The starting design is a 73-residue minibinder whose two helices lie against a largely helical, hydrophobic face of a DUF2069 domain-containing protein from Vibrionaceae. All structures and binding effects here are predictions, not measurements, and may be mistaken.

Target sequence: MPNSHAIDMAPTTKLWLRTAQIGHFALLAWVLLWHSVISPAAEINPWFLTIAWSVPLLFPIKGLLAQKPYTFAWANFILLLYFLHSLTLVYVDEGERALAIIELLITSITFISNTLYSRLRGRELGLKLKKLSEYKHEEEQRFGS

Starting binder: EDFKELIFYYFLFLMFLDFYVKSKRLKKRYKKKIKKAGKGEKKKLKKELKKKLAILKILHKIFEEFFLKLFEA

The binder's first helix runs along target Phe48, Ala52, Trp53 and Leu81, then forms salt bridges with Glu43, Asp93 and Glu96. Its second helix follows the target from Phe77 to Val92. Each mutant is compared with the parent sequence, the best design up to that point. Swaps always refer to binder residues.

## Y10F and F66L

This mutant, with one swap in each helix, is predicted to be neutral and is not adopted. Without its hydroxyl, binder position 10 loses a hydrogen bond to the target's Ala52 backbone but still meets Val55 and Pro56. The smaller Leu66 only grazes target Leu80. Both losses appear affordable here.

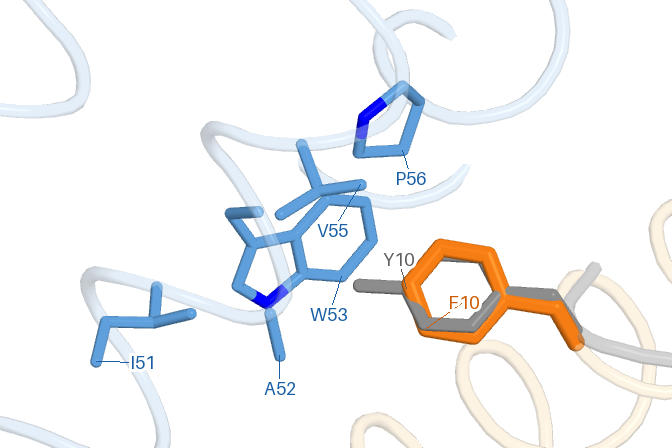
Y10F beside target Ala52, Val55 and Pro56, with the old side chain gray, the new one orange and target residues blue. Throughout, dashed lines are the polar contacts of just the one model drawn; the text counts only contacts that most of the models share.

## L14M and L59I

With L14M in the first helix and L59I in the second, the modelled interface improves. Binder Met14 keeps target Ala52 and Trp53 and trades Pro56 for Leu81, perhaps because an unbranched, flexible chain fits between them more easily. Binder Ile59 retains target Thr88 and adds Tyr91. Either swap could be responsible, and both enter the parent sequence.

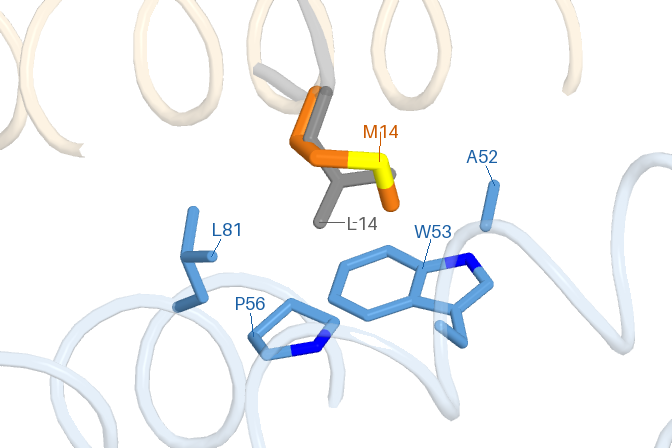
L14M among target Ala52, Trp53, Pro56 and Leu81.

## D18N and L56K

Together these swaps are predicted to weaken binding sharply, and they are rejected. Binder Asp18 had rested against target Trp53, and binder Leu56 against Thr88. The mutant cannot be placed reliably on the target, so its contacts offer no explanation. Removing one charge and introducing another in place of a leucine may upset the interface.

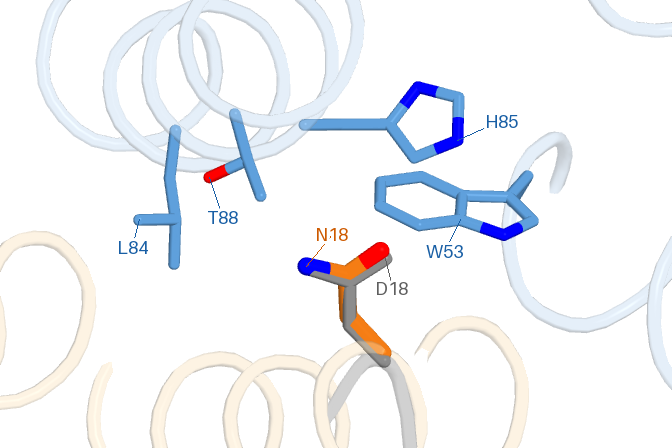
D18N near target Trp53, Leu84, His85 and Thr88.

## F11A and K28R

These first-helix swaps are predicted to be beneficial, and both are kept. Binder Phe11 touched target Phe77, Ile78 and Leu81, whereas Ala11 meets only Leu81. Binder Lys28 had no lasting partner, but Arg28 forms a salt bridge with Glu43 in a target loop. The gain could come from that bridge, from relieved crowding at position 11, or both.

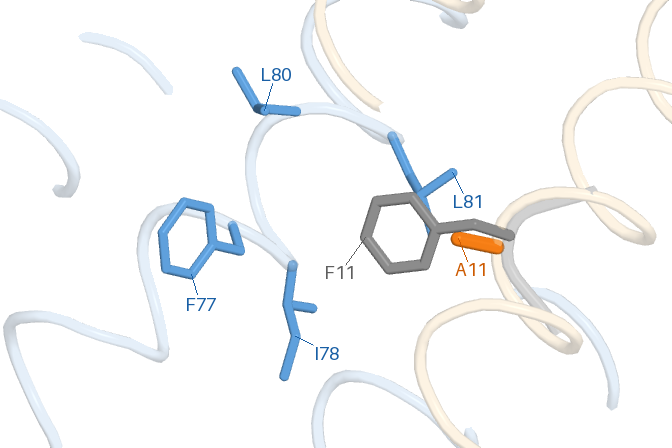
F11A facing target Phe77, Ile78, Leu80 and Leu81.

## L17P and F63I

The modelled interface deteriorates badly, so the parent sequence stands. Binder Pro17 keeps target Phe48 but loses Leu49. On the second helix, Phe63 spanned target Phe83, Leu84 and Leu87, while Ile63 reaches only Leu84. Binder residues 11, 14 and 15 also lose contacts. Proline cannot donate a backbone hydrogen bond and may distort the first helix.

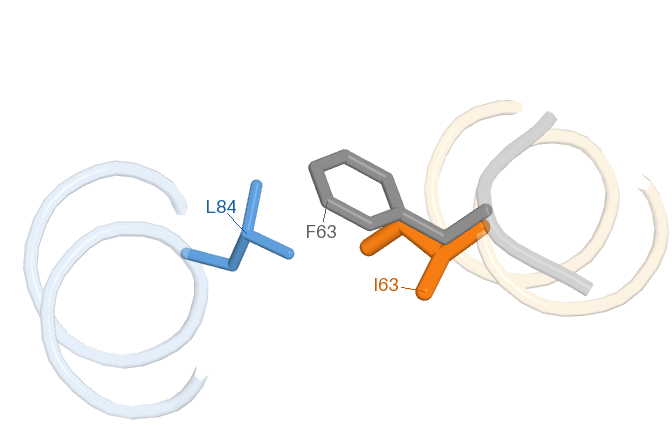
F63I beside target Leu84, with the old binder laid onto the new pose.

## L17F and F63I

This pairing is also predicted to weaken binding greatly and is dropped. Binder Phe17 keeps leucine's partners, target Phe48 and Leu49, and adds Ile44. Binder Ile63 again misses Phe83 and Leu87. With no proline involved, suspicion shifts toward the shared F63I, although it is never tested alone.

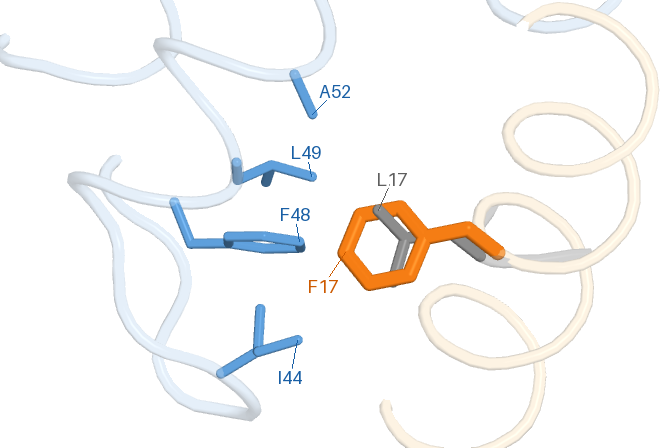
L17F among target Ile44, Phe48, Leu49 and Ala52.

## I7L and L12F

Changing these first-helix residues is predicted to strengthen binding, and both swaps are carried forward. Binder Ile7 has no persistent contact in the parent sequence, but Leu7 nestles among target Phe59, Trp74, Phe77 and Ile78. Leucine branches farther from the backbone, which may help it fill this hydrophobic patch. Position 12 makes no stable contact before or after, so I7L is the likelier contributor.

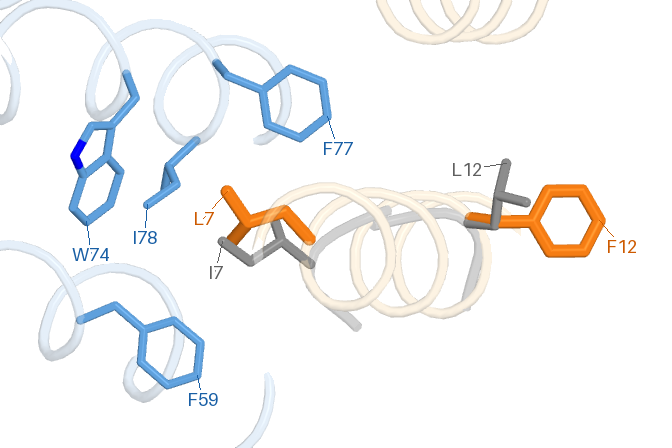
I7L and L12F, with target Phe59, Trp74, Phe77 and Ile78.

## M14L and K22I

The predicted effect of these first-helix swaps is neutral, and neither is kept. Returning binder position 14 to leucine loses target Leu81. Binder Ile22 gives up lysine's hydrogen bonds to target Thr88 and the His85 backbone, while staying against Thr88 and Leu89. The swaps may each matter little, or they may cancel.

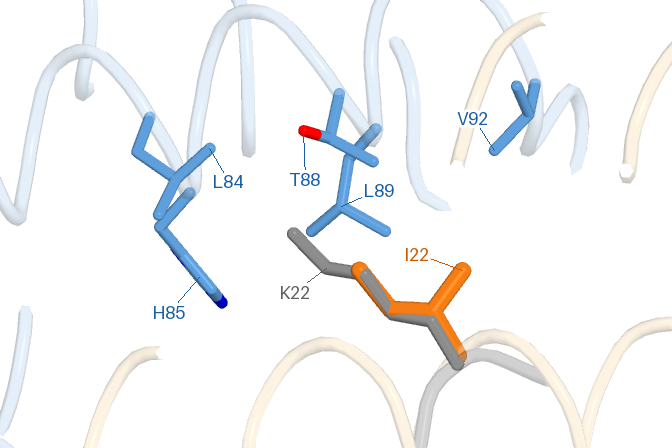
K22I near target Leu84, His85, Thr88, Leu89 and Val92.

## K22I and E65D

Here the modelled interface improves, and this mutant becomes the parent sequence. Binder Ile22 again exchanges hydrogen bonds for purely nonpolar contact with target Thr88 and Leu89. Binder Asp18 gains His85, while Leu56 and Ile59 ease away from Thr88. Position 65, on the second helix, has no steady partner as either acid.

One reading is that isoleucine suits this largely nonpolar spot better than a charged lysine, and M14L masked the benefit earlier. An indirect effect of E65D remains possible.

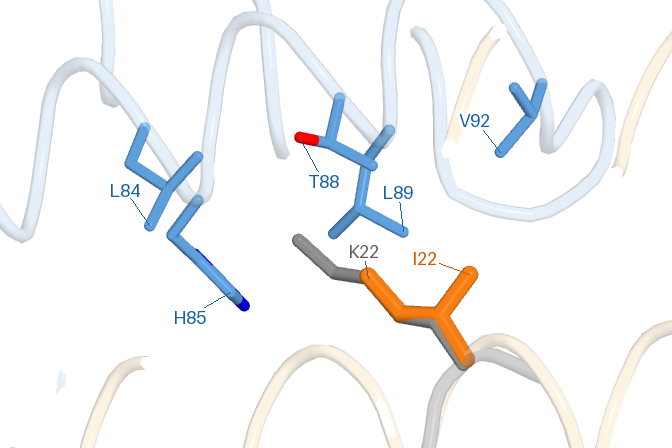
K22I with target Leu84, His85, Thr88, Leu89 and Val92.

## Y10F and F63Y

This mutant is predicted to be strongly deleterious and is discarded. Binder Phe10 loses the hydrogen bond to target Ala52 and touches only Pro56. Binder Tyr63 keeps Phe83 and Leu84 but loses Leu87, and binder Phe3 and Leu7 slip off target Phe59. Since Y10F was tolerated in an earlier background, the likelier problem is a polar hydroxyl on the greasy patch facing position 63.

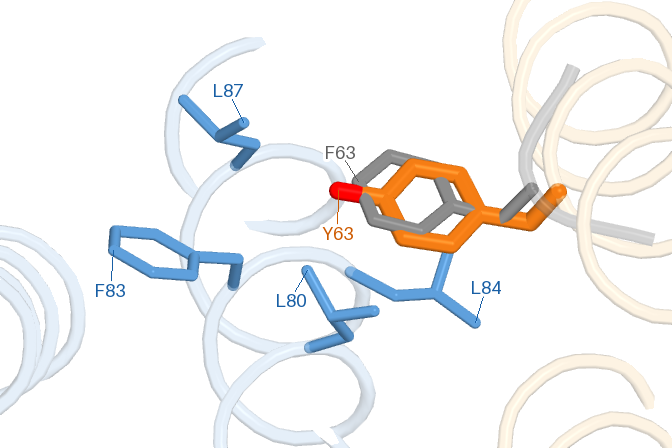
F63Y against target Leu80, Phe83, Leu84 and Leu87.

## L6F and R29K

These first-helix swaps leave predicted binding essentially unchanged and are not retained. Binder Phe6 reaches target Phe59, which Leu6 did not steadily do, but neighbouring Leu7 loses Ile78. Binder Lys29 preserves arginine's salt bridge with target Asp93, suggesting that either positive side chain serves.

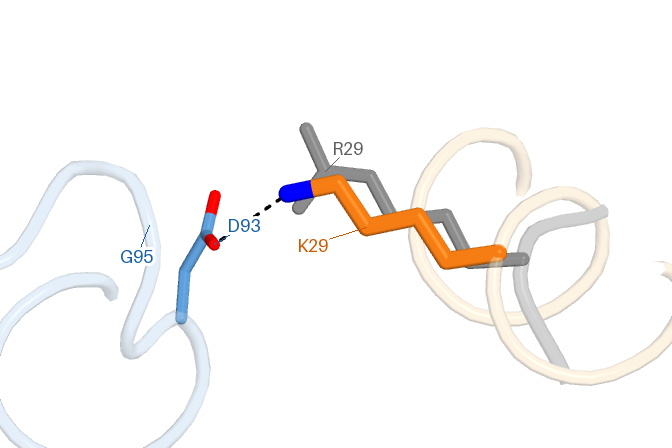
R29K near target Asp93 and Gly95.

## K24A and R29K

The modelled interface holds level, and the parent sequence stays. Binder Ala24 still touches target Glu43, and Lys29 again pairs with Asp93. Lys24 was not forming a salt bridge, which may be why its charge is dispensable.

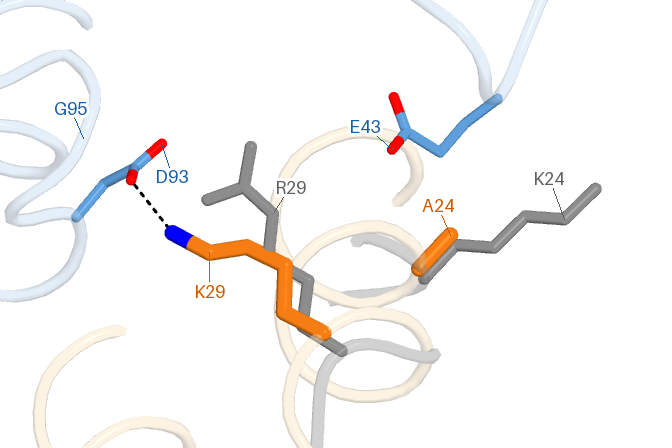
R29K and K24A, with target Glu43, Asp93 and Gly95.

## K24A and L56T

This combination is predicted to be neutral too, and is set aside. Binder Ala24 remains against target Glu43. On the second helix, Leu56 only brushed target Thr88 and Val92, while Thr56 settles against Thr88. A small polar residue seems acceptable there, though binder Val21 loses target Ile44 and binder Ile55 loses Tyr91.

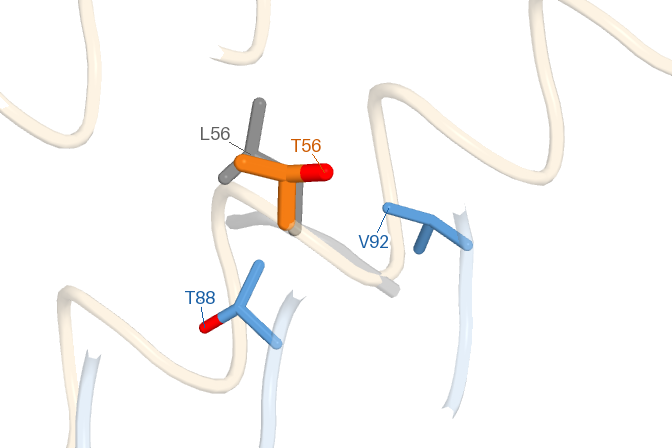
L56T beside target Thr88 and Val92.

## M15I and F19Y

Predicted binding hardly moves with these first-helix swaps, so neither is adopted. Binder Ile15 meets target Leu84 as methionine did, and position 19 has no regular partner with either ring. Binder Phe63 loses target Leu87 here, so that contact alone probably cannot explain the earlier drops involving position 63.

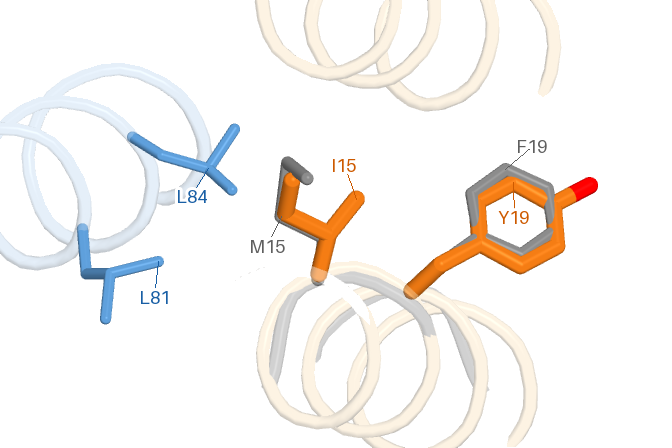
M15I and F19Y, with target Leu81 and Leu84.

## L6F and F19Y

Again the prediction is neutral, and the parent sequence is unchanged. Binder Phe6 adds a contact with target Phe59, while Tyr19 stays unengaged. Binder Phe3 and Leu7 already cover Phe59, so another ring may have little to add.

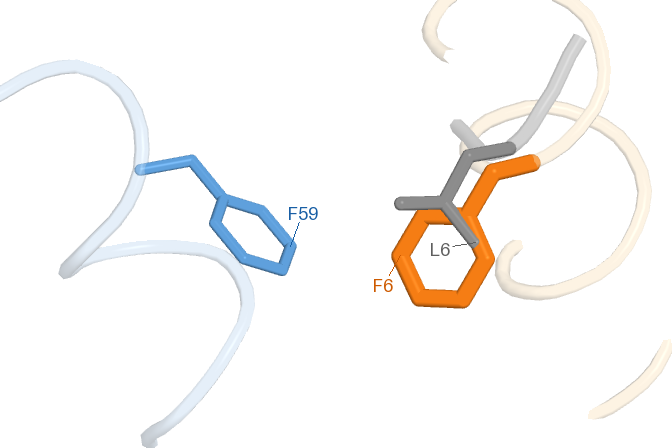
L6F next to target Phe59.

## K24A and A54Q

The modelled interface neither improves nor deteriorates, and the mutant is passed over. Binder Ala24 keeps its contact with target Glu43. Position 54, on the second helix, forms no lasting contact as alanine or glutamine, which fits the lack of effect.

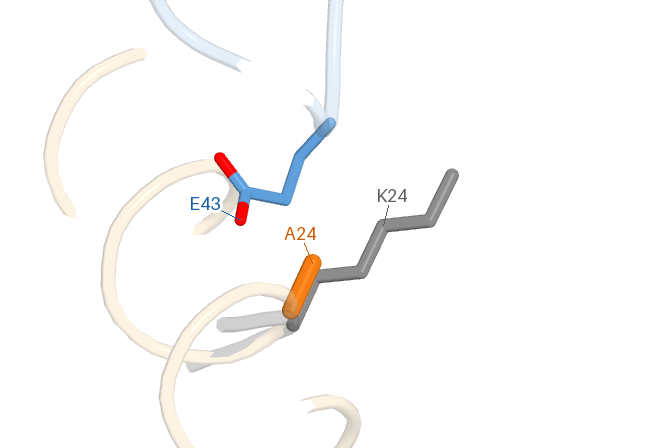
K24A beside target Glu43.

## K24G and F63W

A large loss of binding is predicted, and both swaps are rejected. Binder Gly24 scarcely reaches target Glu43, and glycine tends to destabilize helices. The bulkier binder Trp63 keeps Phe83 and Leu84 and trades Leu87 for Leu80. Meanwhile, binder Leu7 loses Phe59 and Trp74, and Asp18 loses His85. The larger ring may shift the binder's seating, though glycine could share the blame.

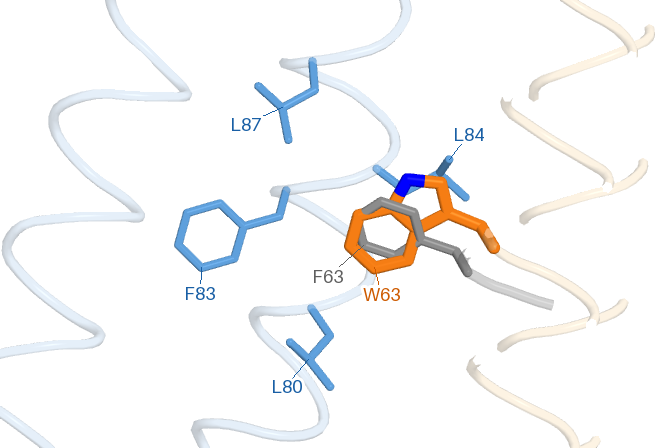
F63W among target Leu80, Phe83, Leu84 and Leu87.

## R29K and F66I

This mutant is predicted to bind about as well as the parent sequence, which it does not replace. Binder Lys29 maintains the bridge to target Asp93. Binder Ile66, like leucine earlier, only skims target Leu80, and Leu7 loses Ile78. A ring at position 66 appears optional.

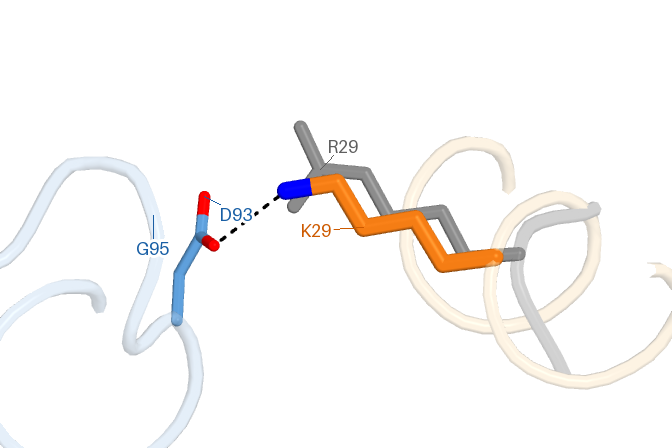
R29K with target Asp93 and Gly95.

## F3L and K24F

These first-helix swaps are predicted to be deleterious and are not kept. Binder Phe3 lay against target Phe59 and Trp74, but Leu3 retains only a glancing contact with Phe59. Binder Phe24 still touches Glu43, while Leu7 loses Ile78 and Asp18 loses His85. Lost aromatic packing is a plausible cause, as is a hydrophobic ring beside an acidic loop.

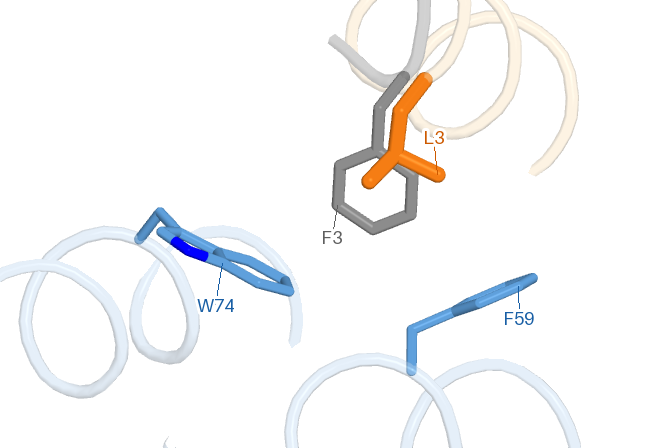
F3L near target Phe59 and Trp74.

## What this target wants

The best design carries I7L, F11A, L12F, L14M, K22I, K28R, L59I and E65D. Its interface is modelled with confidence, and it is predicted to bind far better than the start.

Final binder: EDFKELLFYYAFFMMFLDFYVISKRLKRRYKKKIKKAGKGEKKKLKKELKKKLAILKIIHKIFEDFFLKLFEA

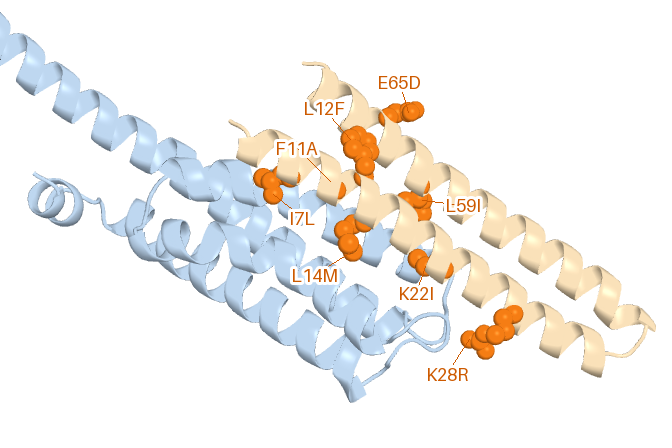
The whole final complex, with the target pale blue, the binder pale orange and side chains that differ from the start as orange spheres.

The predictions favor nonpolar side chains that fit the target's helices, rather than simply larger ones. On the binder's first helix, that means Phe3 and Leu7 at the target's Phe59 and Trp74 patch, a small Ala11 over Leu81, Met14 between Trp53 and Leu81, Leu17 at Phe48 and Leu49, and Ile22 against Thr88 and Leu89. On the second, it means Ile59 at target Tyr91 and especially Phe63 over Phe83 and Leu84. Every mutant replacing Phe63, whether with a smaller, larger or more polar residue, is predicted to be much worse.

The target's acidic loops favor positive partners: binder Arg25 and Arg28 at Glu43, arginine or lysine at position 29 for Asp93, and Lys52 at Glu94. Binder positions 6, 15, 19, 54 and 66 tolerate the swaps tried, and position 24 accepts alanine.

Besides changing Phe63, the predictions argue against proline or glycine within the first helix, D18N with L56K, and F3L with K24F. Because the swaps come in pairs, each individual preference remains an inference.